# A minibinder for a bacterial 4-fold beta flower protein

The binder covers a patch of strands and loops on a bacterial 4-fold beta flower domain-containing protein. The strands present a cluster of histidines, while the glycine-rich loops offer exposed backbone, hydrophobic side chains and a lysine.

Target sequence: MTQYIYATSGQAVGFVRGRYIHSLHGAAIGQLHGTHVHRLSGQYVGELHDDQVVDKHLGNLGNIGNPGNPGNPGNPGNPGNRGNRGCPYPDVFQKLL

Starting binder, 63 residues: MMKKLSKRQRRLARIMMKYQDSRIAHRAARRLGLSEREYEDVLDAIAEAGGSRAEFERLLAAQ

Folding the sequences together gives this model.
Amino acid sequence: MTQYIYATSGQAVGFVRGRYIHSLHGAAIGQLHGTHVHRLSGQYVGELHDDQVVDKHLGNLGNIGNPGNPGNPGNPGNPGNRGNRGCPYPDVFQKLL
Amino acid sequence: MMKKLSKRQRRLARIMMKYQDSRIAHRAARRLGLSEREYEDVLDAIAEAGGSRAEFERLLAAQ
């Protein structure tokens, strides 16, 4: 089952596959180290919190290097808008794009 | 309200706020024997403190 990532508005903006975050078009744009979200270049962006990439104010967690490109698994479809759930942290998904 | 943290969890929080590096944090957590849940509780505690070491220590002292 595809684990989608949503903006605060509830719009799907990406998805998780393994240790990678992809845009909805399938391009790898980020990576996970636990809940910590980094760009593919390795730069820290924020946290995967529930189904959003957010700023939890943990500071800059550094650069973990580039793991290589995992390929494009394709567009998994759009799951529709799941609504605004009132996440208290700022949405920073755009920092991956 | 910040969850009550174990001695090992408080140590991890301080390491994370000092070194600010994802890999150092995960290595420290493994060395300290913390579960994934215990690690996540540390992250939540740091977030509750707004990433501030001073606020983190203040919240701990208030427990």

All complexes here are computer models, and the binding outcomes drawn from them are predicted, not measured. Each mutant edits the binder and is compared with the reference, the best design up to that point.

## Along the target's H57–G62 loop

What does I46->G do in helix 3?

Result: A large predicted loss. Binder I46 rests against target L58, and the glycine mutant cannot be placed reliably. Glycine removes a hydrophobic side chain and tends to loosen helices, either of which could be responsible.

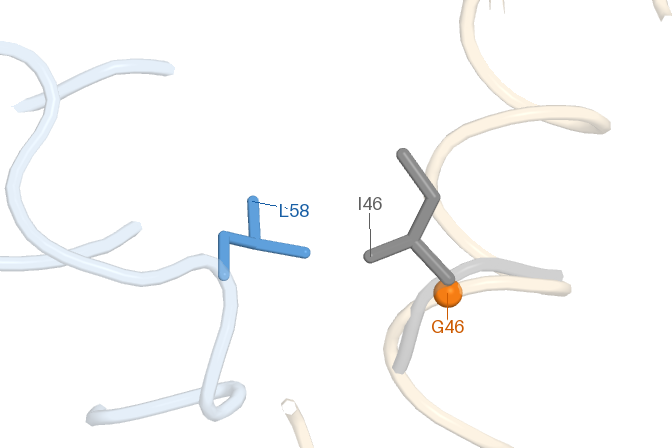
I46->G overlaid on the reference pose near target L58, with the old side chain gray, the new residue orange and target residues blue. Dashes in these pictures mark polar contacts in a single prediction; the description keeps to bonds found in a majority of the models.

How does the loop edit G51->S fare?

Result: It underperforms in silico. Binder G51 shares a backbone hydrogen bond with target H57, whereas the mutant's binding geometry is uncertain. The loop may need a conformation that glycine adopts most easily.

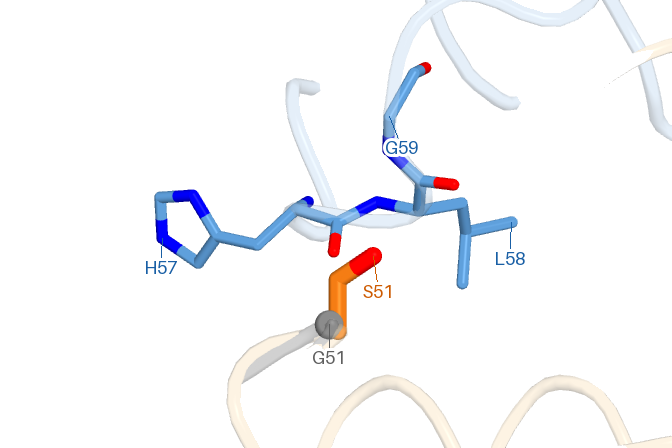
G51->S overlaid on the reference pose, with target H57, L58 and G59.

What follows from Q20->T, in another binder loop?

Result: The mutant is far inferior by the score. Binder Q20 only grazes target residues L58 through G62, and no dependable complex emerges with threonine. Such light contacts do not explain the loss, though branching near the backbone might distort the loop.

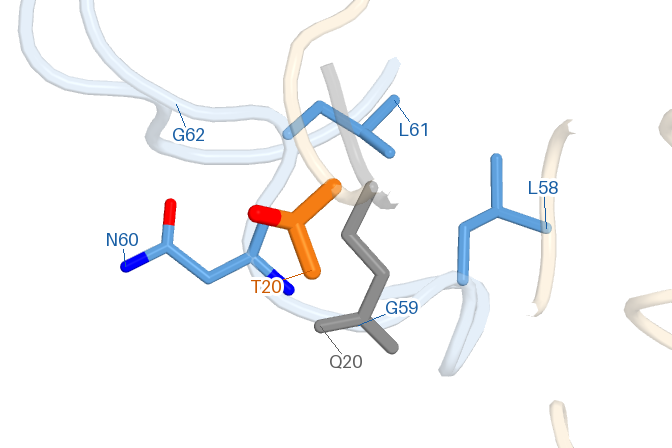
Q20->T overlaid on the reference pose, beside target L58 through G62.

## Opposite target T35

What happens when E40->Q removes a charge from helix 3?

Result: A large predicted gain, making this the new reference. Glutamate hardly reaches target T35, but glutamine hydrogen-bonds to it. The neutral amide can both donate and accept hydrogen bonds, which plausibly suits this site. Elsewhere, binder S22 gains contact with target H33, and binder A47 loses contact with target Y89.

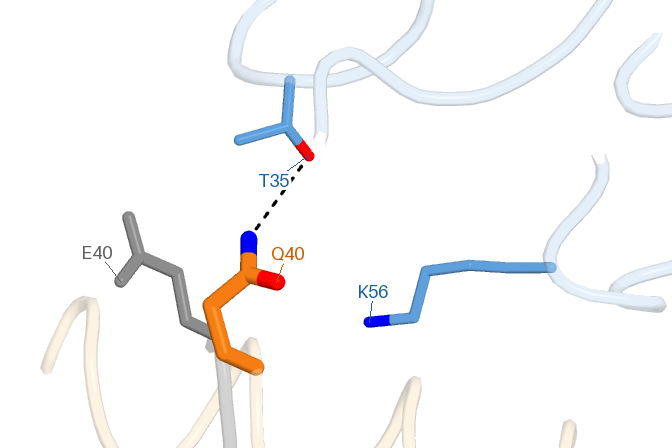
E40->Q with target T35 and K56.

And Q40->Y at the same position?

Result: It underperforms heavily in silico. The amide that bonded to target T35 is gone, and the mutant's placement is unresolved. A bulky, rigid ring probably cannot position its hydroxyl as a substitute.

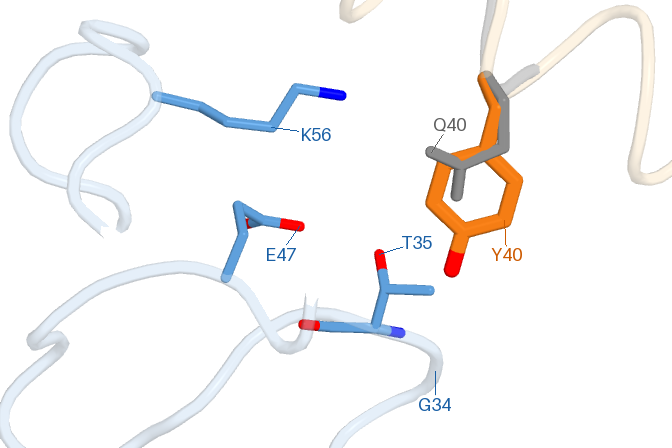
Q40->Y overlaid on the reference pose, near target G34, T35, E47 and K56.

## Backbone contacts of the binder's loops

How does Q20->H compare?

Result: By the score, it is much inferior. In the current reference, binder Q20 makes a backbone hydrogen bond with target G62. Histidine keeps it and adds a bond to the backbone of target N60, so the contacts leave the loss unexplained.

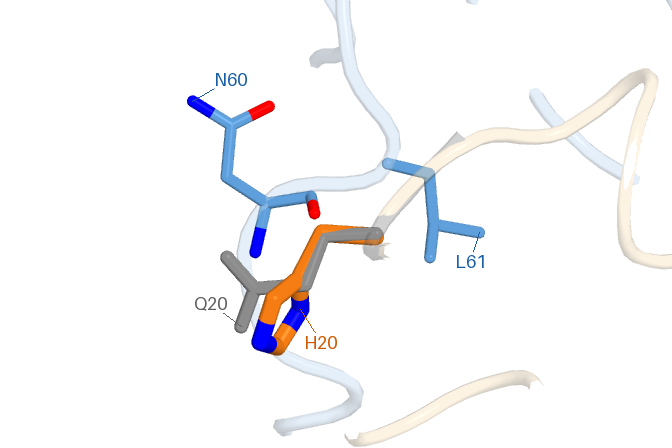
Q20->H with target N60 and L61.

What does a methyl group do in G51->A?

Result: It brings a large predicted loss. The reference's backbone bond to target H57 gives way to an uncertain arrangement. Both alanine and serine fall short, suggesting that this loop depends on glycine's flexibility or lack of bulk.

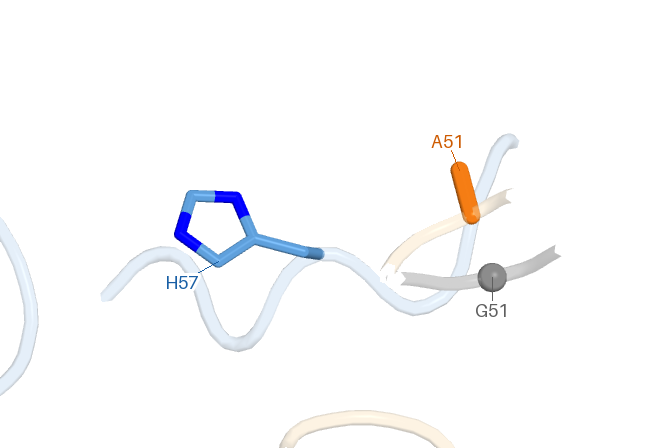
G51->A beside target H57.

## The middle of helix 3

What is the effect of L43->A?

Result: This mutant strongly underperforms in silico. Binder L43 spans target H36 and L58, linking strand to loop. Alanine gives no trustworthy model of the complex and is probably too short to fill that space.

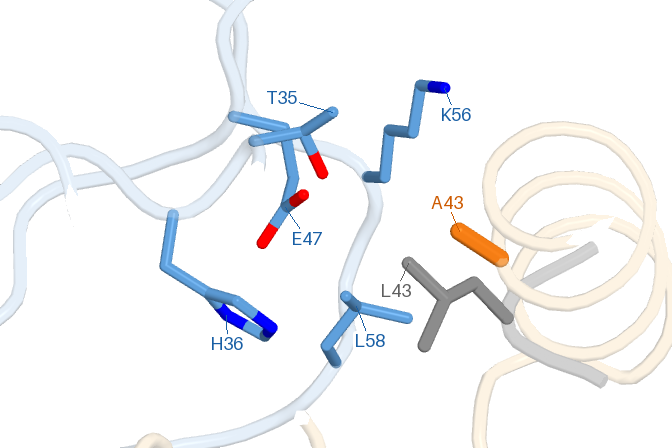
L43->A among target T35, H36, E47, K56 and L58.

What about the neighboring edit D44->T?

Result: The predicted loss is large. Binder D44 forms a salt bridge with target K56, which neutral threonine cannot reproduce. Losing that charge pair is a likely cause, although the mutant's own contacts are uncertain.

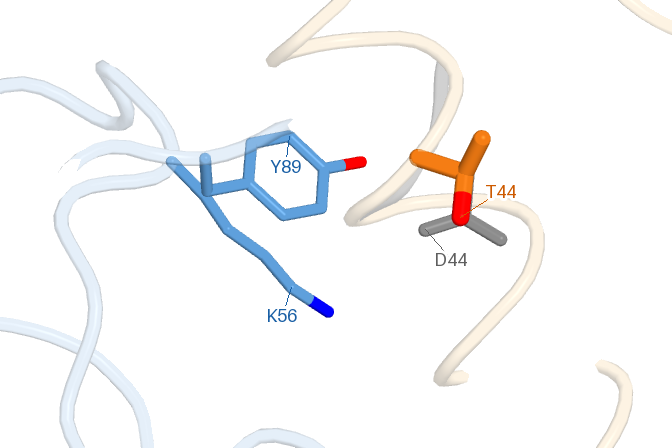
D44->T with target K56 and Y89.

## Around helix 2 and the target's histidines

How do the loop edits Q20->M/D21->I fare together?

Result: The pair is far inferior by the score. In the reference, binder Q20 bonds backbone to backbone with target G62, and binder D21 skims target L61. With two hydrophobic replacements the binder has no clear placement, and neither edit can be blamed individually.

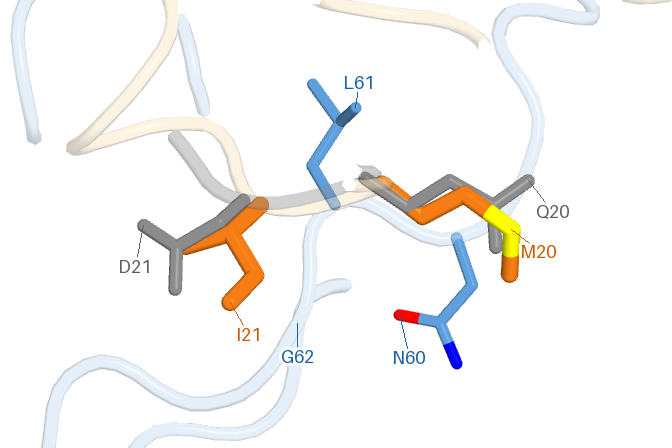
Q20->M/D21->I overlaid on the reference pose, near target N60, L61 and G62.

What does R23->I change in helix 2?

Result: It gives a predicted loss. Arginine and isoleucine both lie against target H33 and I64, so their contact partners offer no explanation. Arginine's reach, polar tip or greater helix preference may matter.

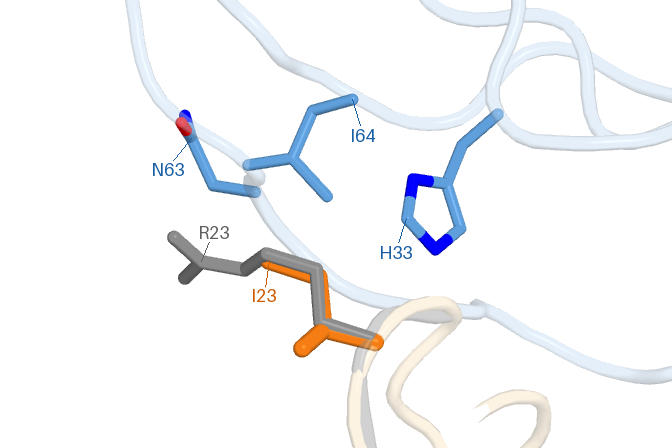
R23->I with target H33, N63 and I64.

What comes of Q20->K/L43->I, in the loop and helix 3?

Result: The mutant outperforms the reference in silico, and both edits carry forward. Lysine only brushes the target loop, giving up the backbone bond to G62. Isoleucine keeps target L58 but leaves H36. Binder A47 regains target Y89, while target H33 loses its packing with binder S22 and R23 and its hydrogen bond with binder H26. These mostly lost contacts do not account for the gain, and neither edit is tested alone.

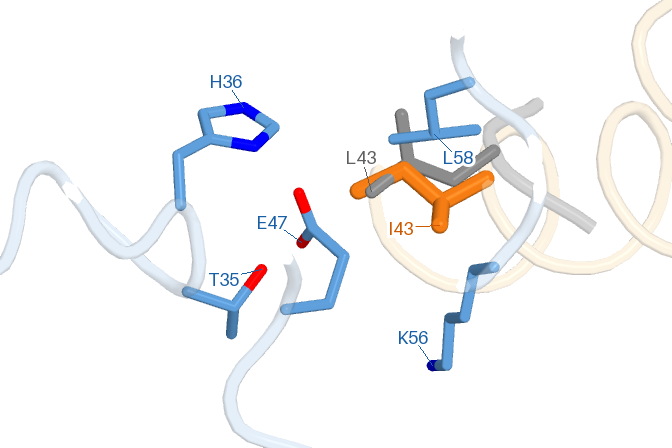
L43->I among target T35, H36, E47, K56 and L58.

How does the interface respond to H26->E in helix 2?

Result: The mutant is inferior by the score. Binder H26 leans on target H33. Glutamate retains that contact, touches target G34, and hydrogen-bonds to both H33 and the G34 backbone. The cost of partly burying a charge may outweigh the added bonds.

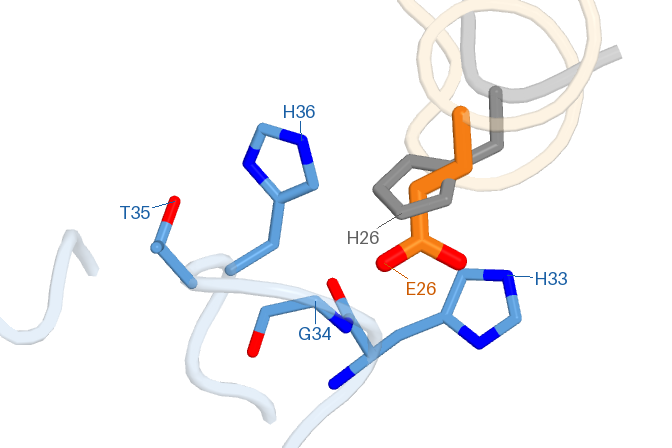
H26->E with target H33 through H36.

What happens with D21->Y, just before helix 2?

Result: A large predicted loss follows. Binder D21 has only glancing contact with target L61, and the tyrosine mutant cannot be positioned with confidence. Contacts give no clear reason, but aspartate often stabilizes the start of a helix and might do so here.

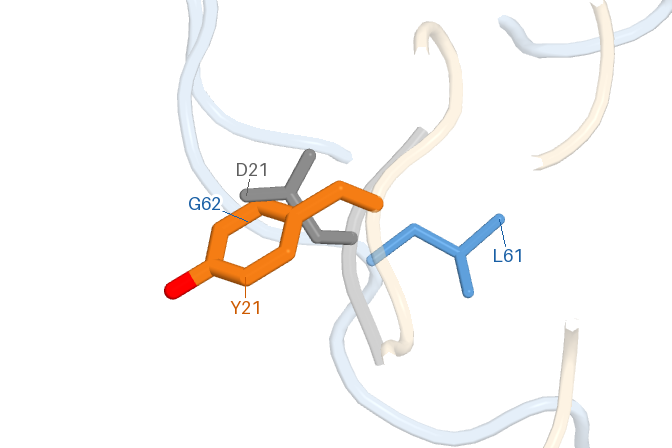
D21->Y near target L61 and G62.

Where does S22->R rank?

Result: It underperforms by a wide margin in silico. Binder S22 nestles against target H36, hydrogen-bonds to H38 and pairs with the L61 backbone. Of these, arginine retains only H36. Binder R23 also loses target I64, binder H26 switches from target H33 to H36, and binder I43 meets target K56. The long side chain appears to disturb a close fit.

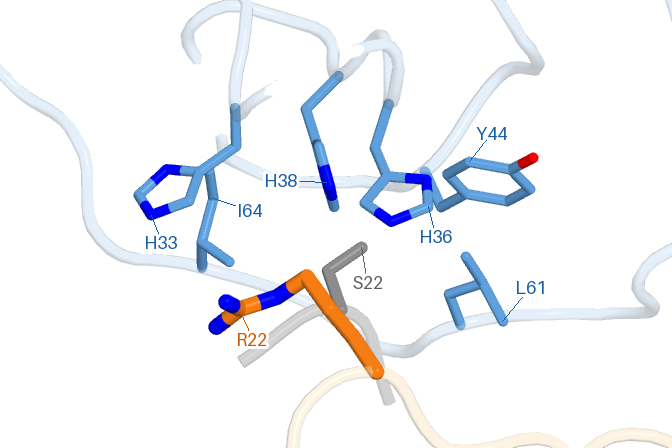
S22->R among target H33, H36, H38, Y44, L61 and I64.

What does H26->M do?

Result: It yields a predicted gain and becomes the reference. Where histidine meets only target H33, methionine lies across H33, G34 and H36. Binder S22 also settles against target L61. A flexible, nonpolar chain seems well suited to following the histidine rings and nearby backbone.

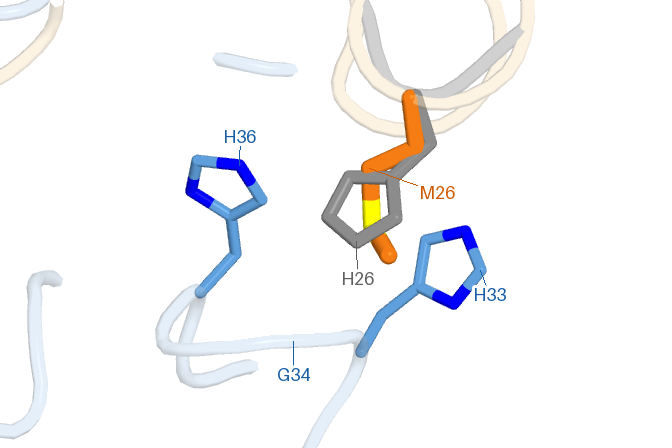
H26->M with target H33, G34 and H36.

How does the combination D21->A/S22->L perform?

Result: It is greatly inferior by the score. Alanine, like aspartate, scarcely meets target L61. Leucine preserves serine's contacts with target H36 and L61 but lacks the hydrogen bond to H38. Binder K20 gains target G59, while binder R23 loses packing against target I64 and binder M26 loses target H33 and G34. Replacing the small serine is a plausible cause, though the two edits cannot be separated.

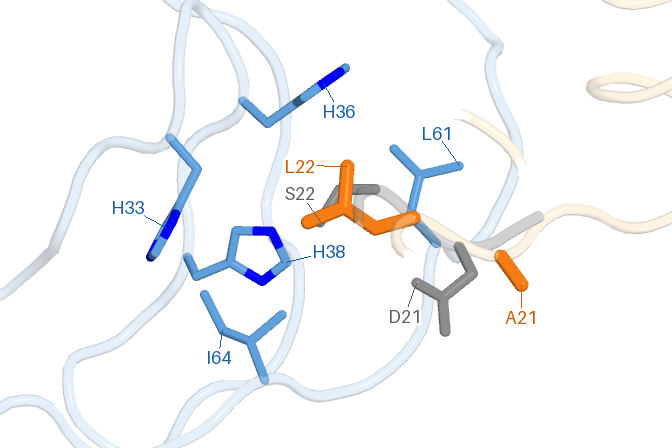
D21->A/S22->L with target H33, H36, H38, L61 and I64.

What is the outcome of M26->W?

Result: In silico, it underperforms severely. Tryptophan covers target H33 and G34 but misses H36. Binder S22 no longer packs against target L61, and binder Q40 loses its bond to target T35. The rigid ring may push neighboring contacts out of position.

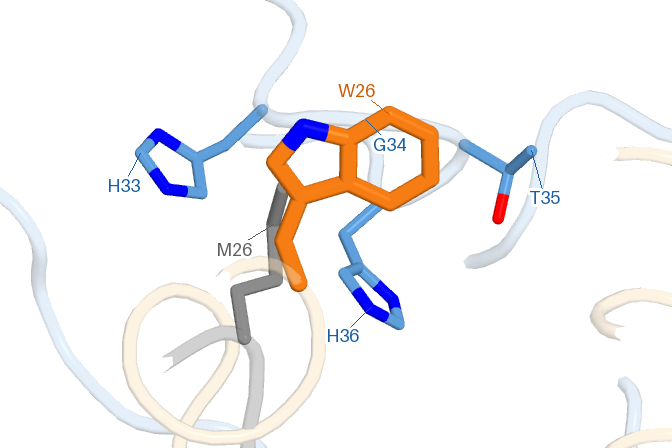
M26->W with target H33 through H36.

## The whole interface

The best design carries Q20->K/H26->M/E40->Q/L43->I and is far superior to the start by the score, with a confidently modeled interface.

Final sequence: MMKKLSKRQRRLARIMMKYKDSRIAMRAARRLGLSEREYQDVIDAIAEAGGSRAEFERLLAAQ

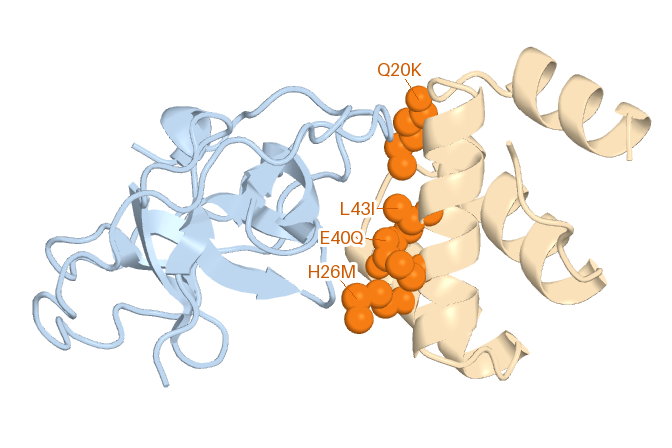
The final complex, with the target pale blue, the binder pale orange and side chains that differ from the start as orange spheres.

On binder helix 2, the predictions favor a small hydrogen-bonding serine at 22, facing target H36, H38 and L61. They prefer arginine at 23 against target I64, and flexible, nonpolar methionine at 26 across target H33, G34 and H36.

On helix 3, they favor a neutral amide at 40 for target T35, an acid at 44 for target K56, and substantial aliphatic side chains at 43 and 46 around target L58. In the final model, binder I43 also reaches target H36. Binder Y39 contacts target H36 and binder A47 meets target K56 and Y89, though neither position is varied.

In the binder's loops, the predictions support keeping D21 and G51, although neither is a main contact in the final model. Position 20 is sensitive, and lysine is supported there only alongside I43. The changes to avoid, on this computed evidence, are bulk at 22, an acid or a very large ring at 26 or 40, shrinking 43 or 46, and removing the charge at 44.